The target is a putative head-tail joining protein from Acidovorax radicis, and the sequence may cover one domain of it.

Target sequence: MQAGRISLKCLLQQPSGAVDELQQPIPDDWVTIAEPWCDPVSQSGIEAIRAGADTSVVRVSMGMRARAGVTAAMRLVGKYSGTVYQIEAVLPDNRDRSRMFLVCKVVS
Starting binder sequence: GPDYFDPEAVSTLSDIIAQARRLGAPLRVRRLSKNEWLATVVARNEDGNLVTYDFYVNKKGEPDRMRSVEEPDPSQ

The binder is a 76-residue minibinder. It sits on a target strand running from Arg5 to Lys9, beside target Trp37 and Arg65, with the loop residues Gln2, Gly4, Glu35, Pro36, Tyr80, Asp96 and Ser98 around them. This surface mixes nonpolar side chains, two aromatic rings and charges of both signs. At the start, binder Asp6 forms a salt bridge with target Arg65, and binder Met66 pairs with target Ser7 through the backbone. Both chains have an Arg65, so each mention says which is meant.

Structures and effects alike are computed, not measured: each effect comes from comparing the interface scores that a structure prediction model gives to two designs. Whether any of these designs really binds is unknown. Every variant is built on the parent sequence, meaning the best design so far.

## Variant 1: Arg65→Lys + Glu71→Asp

Q: Binder Arg65, on strand 4, packs against target Ile6. Binder Glu71, in the loop after it, only grazes target Met1. When comparing with the parent sequence, does the double mutation improve predicted binding?

A: No, predicted binding is on a par, and the parent sequence stays. Lys65 lies against target Ile6 and Leu8, while Asp71 has no lasting contact. A likely reason is that both mutations keep the charge of the residue they replace.

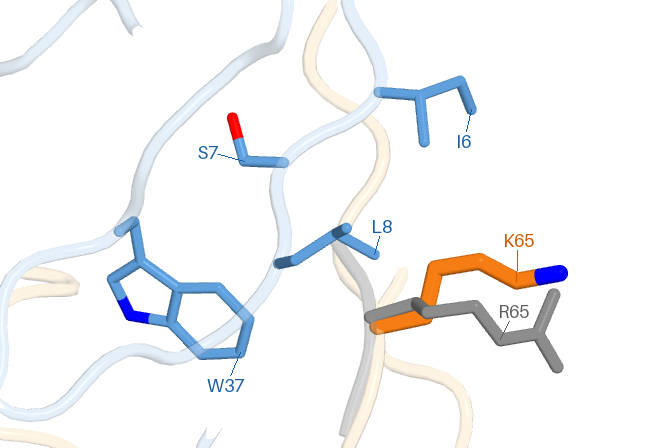
Binder Arg65→Lys beside target Ile6, Ser7, Leu8 and Trp37, with the old side chain in gray, the new one in orange and the target residues in blue. These views use one predicted model apiece and draw its polar contacts as dashes; the discussion ignores those that don't recur across predictions.

## Variant 2: Glu71→Gln

Q: Binder Glu71 grazes target Met1 and does little else. Should the variant that swaps its charge for a neutral amide be considered a downgrade from the parent sequence?

A: No, the prediction is essentially a lateral move, and the parent sequence is kept. Gln71 makes no steady contact, and binder Glu8 no longer packs on target Arg65. The charge at 71 probably matters little because the side chain hardly meets the target.

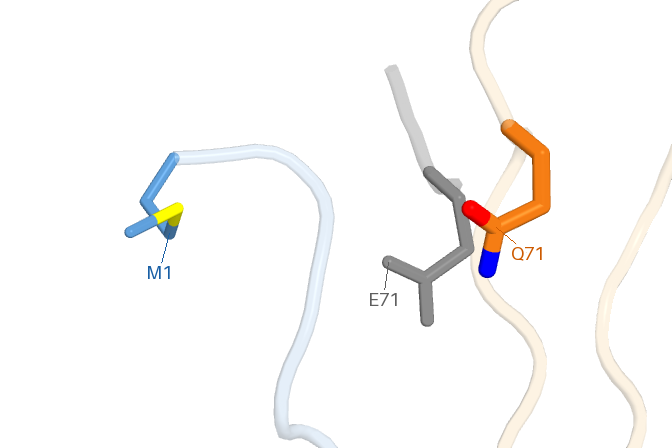
Binder Glu71→Gln near target Met1.

## Variant 3: Val69→Met

Q: Binder Val69, near the end of strand 4, packs on target Met1. Does a longer nonpolar side chain here represent an improvement in predicted binding?

A: No; predicted binding is neither better nor worse, so the parent sequence does not change. Met69 shifts to target Gln2 and Ala3. Target Arg65 trades its salt bridge with binder Asp6 for one with binder Asp47. One nonpolar side chain replaces another, which may be why so little is gained or lost.

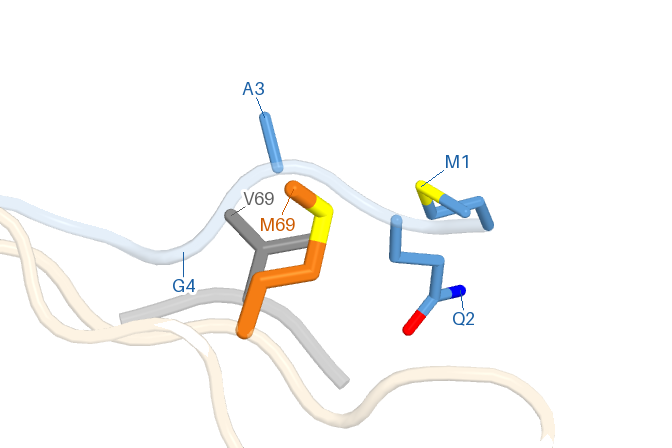
Binder Val69→Met with target Met1, Gln2, Ala3 and Gly4.

## Variant 4: Arg67→Gly

Q: Binder Arg67, on strand 4, hydrogen-bonds through its side chain to the backbone of target Gly4 and packs on Gly4 and Ile6. Does removing that side chain improve predicted binding?

A: No, it's roughly neutral, and the parent sequence stands. Gly67 only brushes target Arg5 and Ile6. In partial exchange, binder Ser68 pairs with target Arg5 through the backbone and Val69 reaches Gly4. These gains may offset the loss, though the contacts don't settle it. Binder Asp47 also comes close to target Asp96, a pairing of like charges.

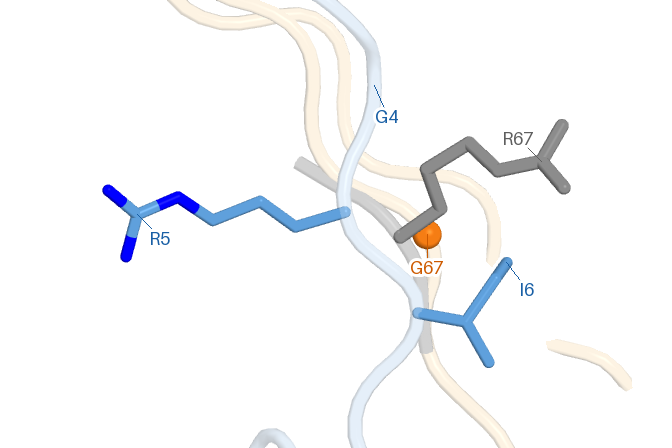
Binder Arg67→Gly with target Gly4, Arg5 and Ile6.

## Variant 5: Glu8→Lys

Q: Binder Glu8, in the N-terminal loop, packs on target Pro36 and Arg65, and its side chain hydrogen-bonds to the backbone of Trp37. Should reversing its charge be considered a gain-of-binding mutation?

A: No, it is predicted to lose binding, and by a large margin. The parent sequence remains. The model no longer places the binder with confidence, so there are no new contacts to read. A plausible cause is that Lys8 brings a positive charge towards target Arg65, where the parent has a negative one.

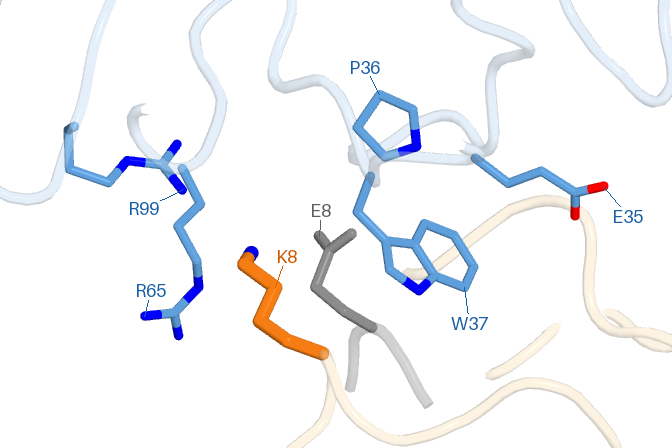
Binder Glu8→Lys near target Glu35, Pro36, Trp37, Arg65 and Arg99.

## Variant 6: Asp47→His

Q: Binder Asp47, in a loop, makes only slight contact with target Ser98, and target Asp96 is close by. Is predicted binding tighter or looser after the mutation to His?

A: Tighter, plainly so, and this variant becomes the parent sequence. His47 hydrogen-bonds to target Ser98, and binder Glu62 now hydrogen-bonds to target Tyr80 instead of packing on it. The change probably helps by removing a negative charge near Asp96 while keeping a polar group for Ser98.

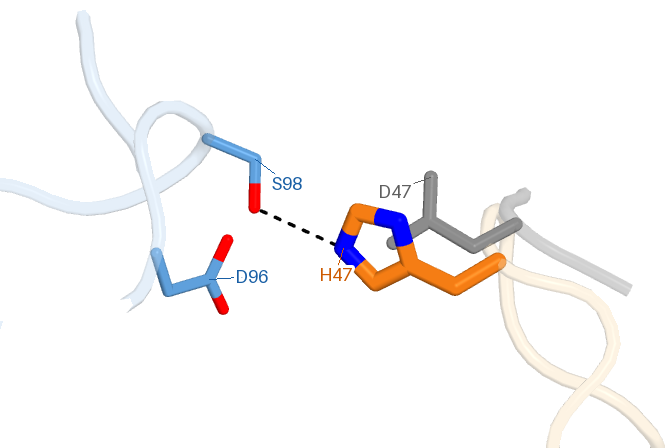
Binder Asp47→His beside target Asp96 and Ser98.

## Variant 7: Met66→Gln

Q: Binder Met66, on strand 4, pairs with target Ser7 through the backbone, and its side chain packs on Ser7 and Trp37. When comparing with the parent sequence, does Gln at this position improve predicted binding?

A: No, predicted binding has declined severely, and the parent sequence is retained. The backbone pairing and the contact with Trp37 survive; only the packing on Ser7 goes. The likely problem is polarity: an amide suits the face of Trp37 less well than a nonpolar side chain.

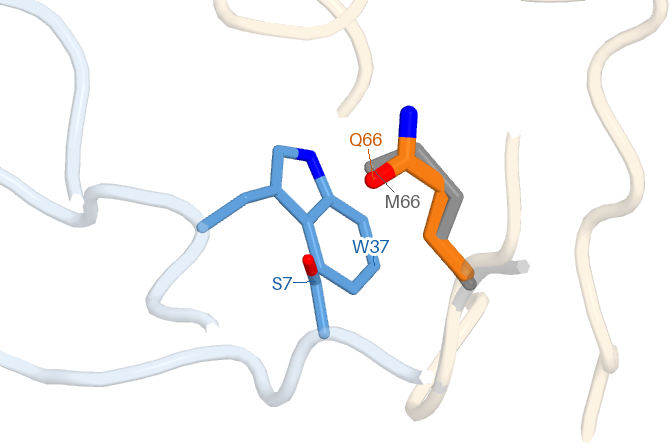
Binder Met66→Gln against target Ser7 and Trp37.

## Variant 8: His47→Tyr

Q: Binder His47 now hydrogen-bonds to target Ser98. Should a variant with the larger Tyr in its place be considered a downgrade from the parent sequence?

A: Yes, a predicted downgrade, so His47 stays. Tyr47 packs on Ser98 but the hydrogen bond is gone. Elsewhere, binder Pro63 leaves target Trp37, and Glu62 returns to packing on Tyr80. Extra aromatic bulk seems not to make up for the lost polar contact.

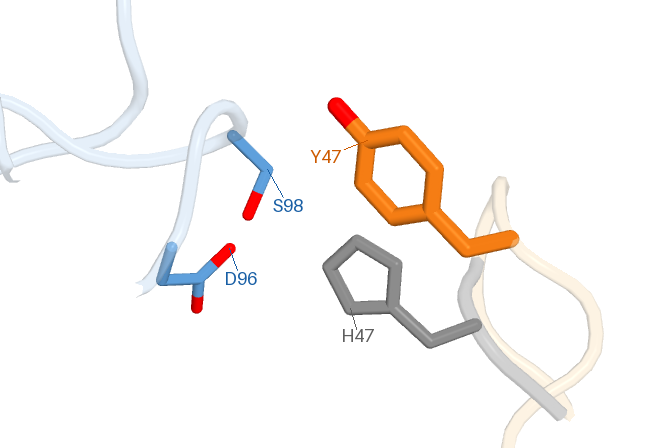
Binder His47→Tyr beside target Asp96 and Ser98.

## Variant 9: Met66→Val

Q: Binder Met66 still packs on target Ser7 and Trp37. Does the shorter, equally nonpolar Val represent an improvement in predicted binding?

A: No, a regression, and Met66 is kept. Val66 shows the same listed contacts as Met66, and binder Glu8 even adds packing on Trp37, so the contacts don't explain the loss. Val's smaller size, filling less space by the Trp, is a possible reason.

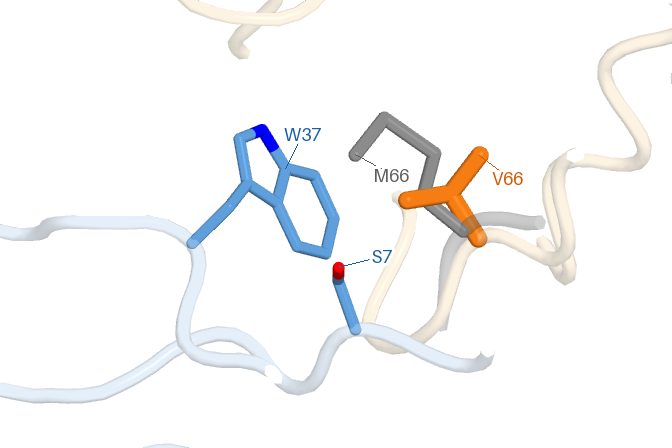
Binder Met66→Val against target Ser7 and Trp37.

## Variant 10: Val10→Asp + Arg65→Leu

Q: Binder Val10 makes a hydrogen bond from its backbone to target Lys9. Binder Arg65 lightly touches target Ser7, Leu8 and Trp37. Does changing both improve predicted binding?

A: No, it makes predicted binding far worse, and the parent sequence holds. No reliable placement of the binder emerges, so contacts can't explain the failure. Both mutations alter charge, and this variant cannot say which one does the harm.

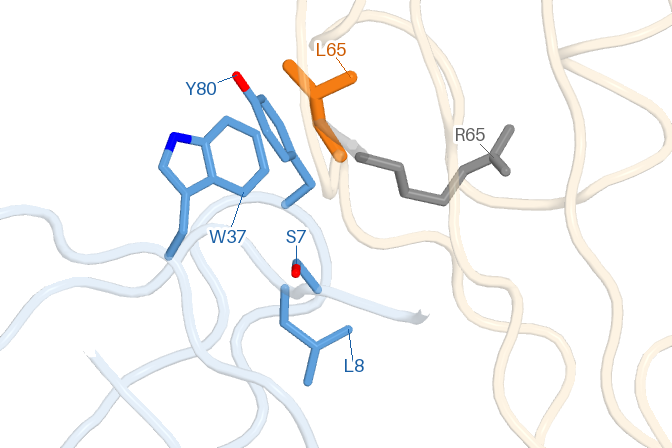
Binder Arg65→Leu near target Ser7, Leu8, Trp37 and Tyr80.

## Variant 11: Tyr4→Trp + Arg31→Gln

Q: Neither binder Tyr4, in the N-terminal loop, nor binder Arg31, on strand 1, has a steady target contact. Should this pair be considered a gain-of-binding variant?

A: Yes, it is predicted to gain binding, and it becomes the parent sequence. Trp4 now just reaches target Arg65, while Gln31 still touches nothing. Trp's broad aromatic surface may favor the contact with Arg65, but the two mutations are not separated, so neither earns the credit alone.

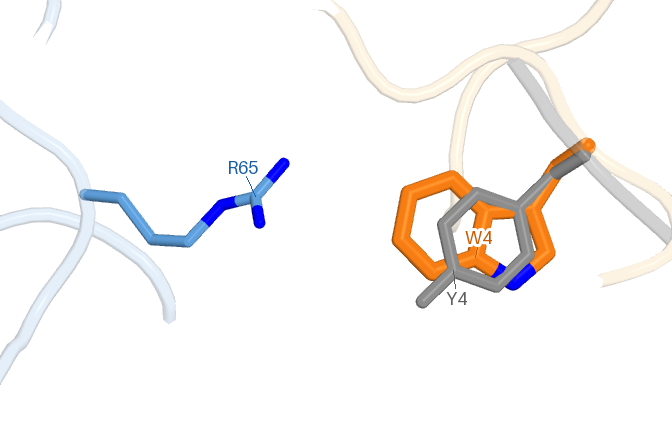
Binder Tyr4→Trp near target Arg65.

## Variant 12: Asp6→Tyr

Q: Binder Asp6, in the N-terminal loop, holds a salt bridge with target Arg65. Is predicted binding tighter or looser after it becomes Tyr?

A: Looser, by a wide margin, so Asp6 remains. Tyr6 packs on Arg65 without the salt bridge, and binder Glu62 loses its hydrogen bond to target Tyr80. Arg65 apparently needs an opposite charge here more than an aromatic neighbor.

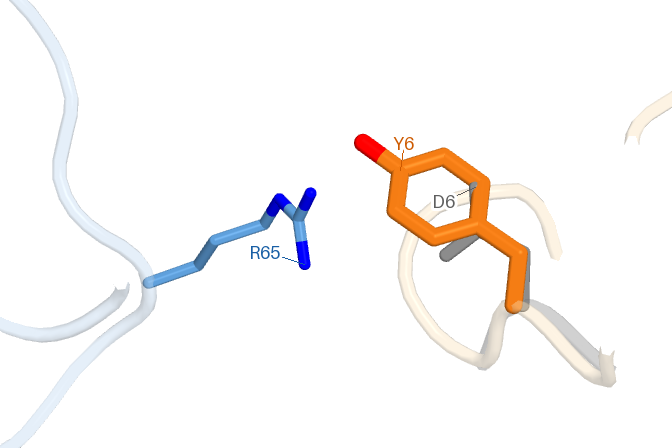
Binder Asp6→Tyr beside target Arg65.

## Variant 13: Glu8→Asp + Arg65→Ala

Q: Binder Glu8 packs on target Pro36, Trp37 and Arg65 and hydrogen-bonds to the Trp37 backbone. Binder Arg65 packs on target Leu8. When comparing with the parent sequence, does shortening both improve predicted binding?

A: No, predicted binding has declined badly, and the parent sequence is unchanged. Asp8 keeps the bond to the Trp37 backbone and forms a salt bridge with target Arg65. Ala65 merely skims Ile6, Ser7 and Trp37, and binder Ser68 loses its backbone pairing with target Arg5. The smaller side chains may cover less surface, but the two effects can't be told apart.

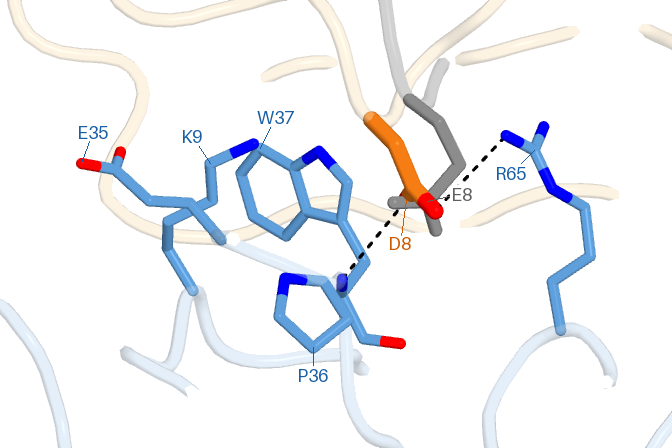
Binder Glu8→Asp with target Lys9, Glu35, Pro36, Trp37 and Arg65.

## Variant 14: Asp64→Tyr

Q: Binder Asp64, on strand 4, packs on target Tyr80. Should the variant with Tyr in its place be considered a downgrade from the parent sequence?

A: No, a predicted upgrade, and the parent sequence now carries Tyr64. The new side chain packs on the same Tyr80, while binder Arg65 moves from target Leu8 to Ile6. An aromatic ring is probably a better partner for Tyr80 than a small charged group.

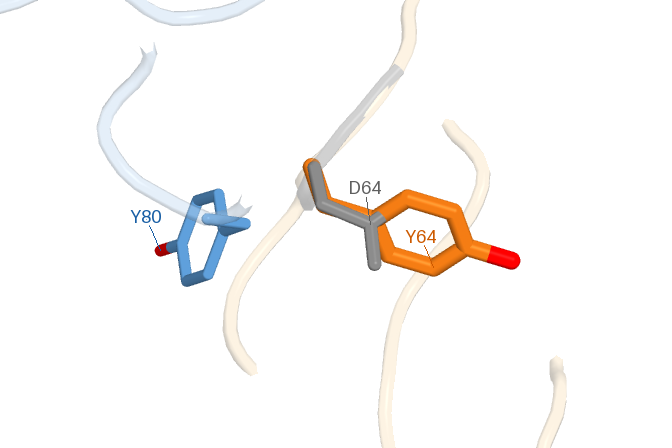
Binder Asp64→Tyr against target Tyr80.

## Variant 15: Val10→Ala + Ser14→Asp

Q: Binder Val10 hydrogen-bonds through its backbone to target Lys9. Binder Ser14, on helix 1, touches nothing on the target. Does changing both represent an improvement in predicted binding?

A: No; predicted binding is neither better nor worse, and the parent sequence stays. Neither new residue has a steady contact, and binder Arg67 stops packing on target Gly4. The lost contacts seem to count for little, though a balance between the two mutations can't be excluded.

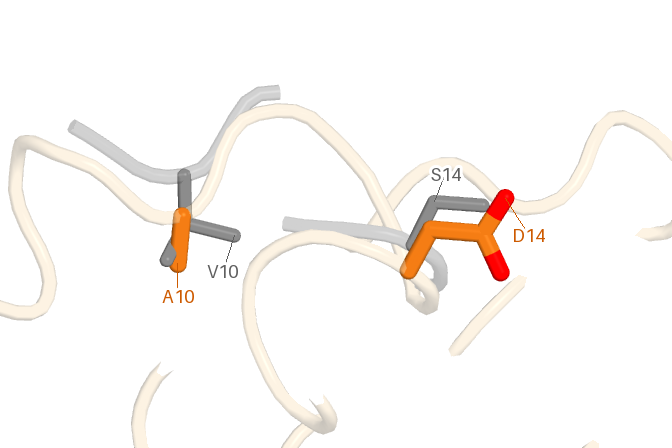
Binder Val10→Ala and Ser14→Asp, with no target residue close enough to be drawn.

## Variant 16: Ser11→Asp + Ser14→Asp

Q: Neither binder Ser11, in the N-terminal loop, nor binder Ser14 contacts the target. Does giving both a negative charge improve predicted binding?

A: No, it makes predicted binding worse, so both serines remain. Asp11 gains a salt bridge with target Lys9 but also sits near target Glu35, and binder Glu8 loses its packing on Trp37. Repulsion from Glu35 may cancel the new attraction, though the pair is not separated.

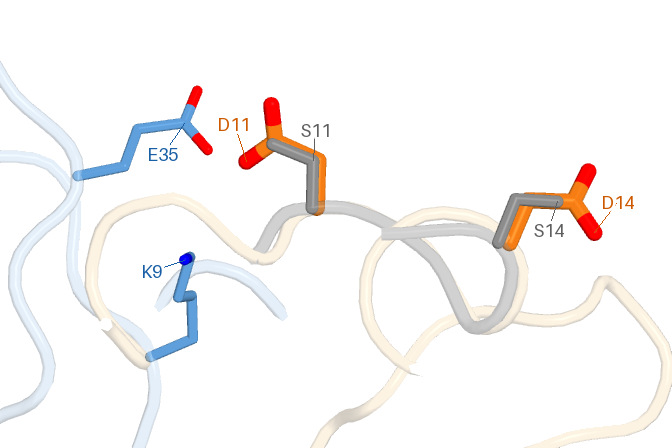
Binder Ser11→Asp and Ser14→Asp near target Lys9 and Glu35.

## Variant 17: Glu8→His

Q: Binder Glu8 packs on target Trp37 and Arg65, and its side chain hydrogen-bonds to the Trp37 backbone. Should replacing it with His be considered a gain-of-binding mutation?

A: No, it is predicted to lose binding heavily, and Glu8 is kept. His8 packs on target Arg65 and hydrogen-bonds to Arg99, but the bond to the Trp37 backbone disappears, as does binder His47's bond to Ser98. The missing negative charge beside Arg65 is a likely cause.

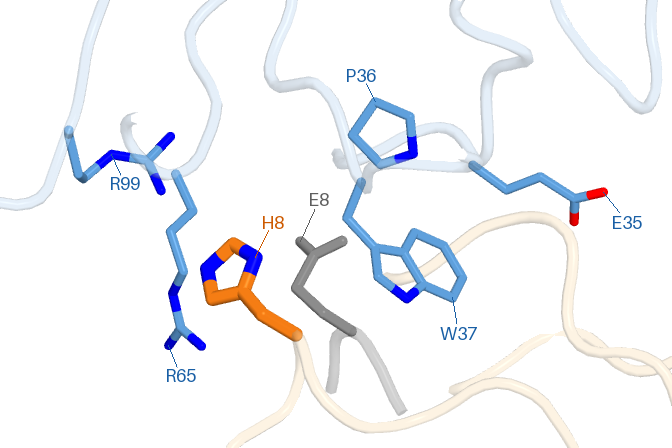
Binder Glu8→His near target Glu35, Pro36, Trp37, Arg65 and Arg99.

## Variant 18: Tyr64→Leu

Q: Binder Tyr64 packs on target Tyr80. Is predicted binding tighter or looser once Leu takes its place?

A: Looser, and Tyr64 stays. Leu64 packs on target Lys79 and Tyr80 and pairs with Lys9 through the backbone, yet binder His47 loses Ser98 and binder Arg65 leaves Ile6. Leu is nonpolar but lacks the ring that seems to suit Tyr80.

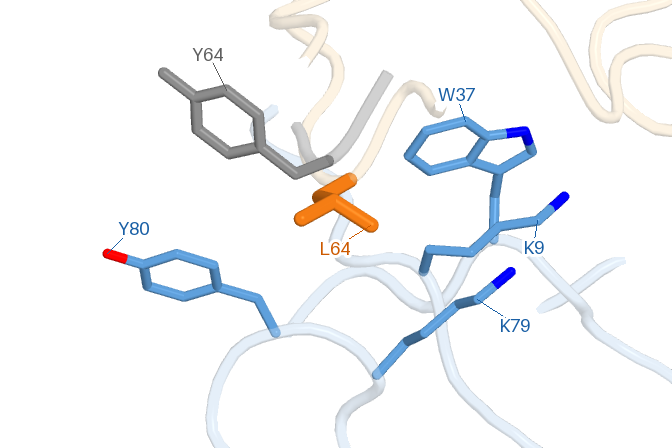
Binder Tyr64→Leu with target Lys9, Trp37, Lys79 and Tyr80.

## Variant 19: Asp6→Pro

Q: Binder Asp6 still holds its salt bridge with target Arg65. When comparing with the parent sequence, does Pro at this position improve predicted binding?

A: No, predicted binding has declined sharply, and the parent sequence is unchanged. Pro6 has no steady contact, and binder Glu8 also loses its packing on Trp37. Pro has no charge to offer Arg65, which probably accounts for much of the loss.

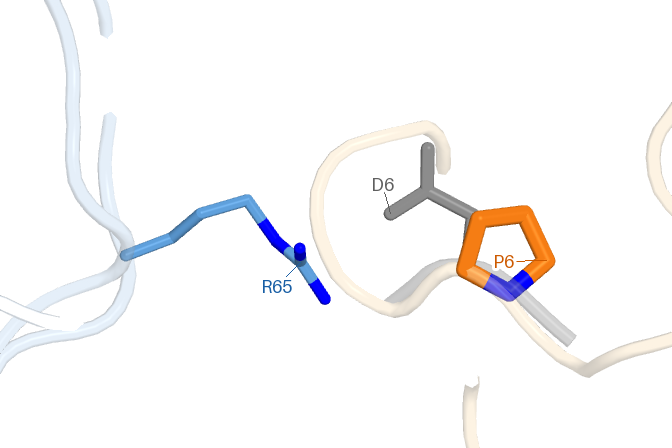
Binder Asp6→Pro near target Arg65.

## What this target wants from a binder

The overall best is the parent sequence reached with Asp64→Tyr. It carries Tyr4→Trp, Arg31→Gln, Asp47→His and Asp64→Tyr, and is predicted to bind far better than the starting design.

Final binder sequence: GPDWFDPEAVSTLSDIIAQARRLGAPLRVRQLSKNEWLATVVARNEHGNLVTYDFYVNKKGEPYRMRSVEEPDPSQ

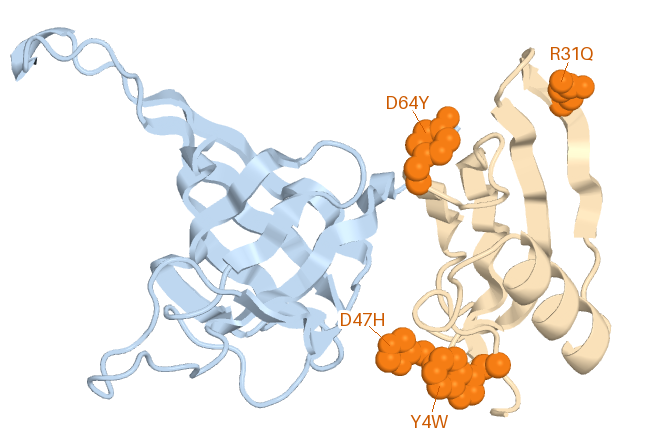
The whole final complex, with the target in pale blue, the binder in pale orange and the side chains that differ from the start as orange spheres.

The predictions favor negative charge facing target Arg65. Asp6 should stay, since both Tyr and Pro cost a great deal. Glu8 should stay too: Lys and His each fail badly, and Asp fails in a pair whose blame is unresolved.

Against target Trp37, position 66 favors a long nonpolar side chain. Met does better than Val, and far better than Gln. Against Tyr80, position 64 favors an aromatic ring, with Tyr ahead of both Asp and Leu. Near Ser98 and Asp96, position 47 favors His over Asp or Tyr, which points to a polar group without negative charge.

Some lessons are less certain. Lys can apparently stand in for binder Arg65, while Leu and Ala there appear only in pairs that fail. Trp4 looks useful but arrived together with Gln31. An added Asp at position 10 or 11 is best avoided, though each was tried only alongside another mutation.

Positions 67, 69 and 71 tolerated the changes tried, all of them made before the later improvements, so they look like freer places to vary.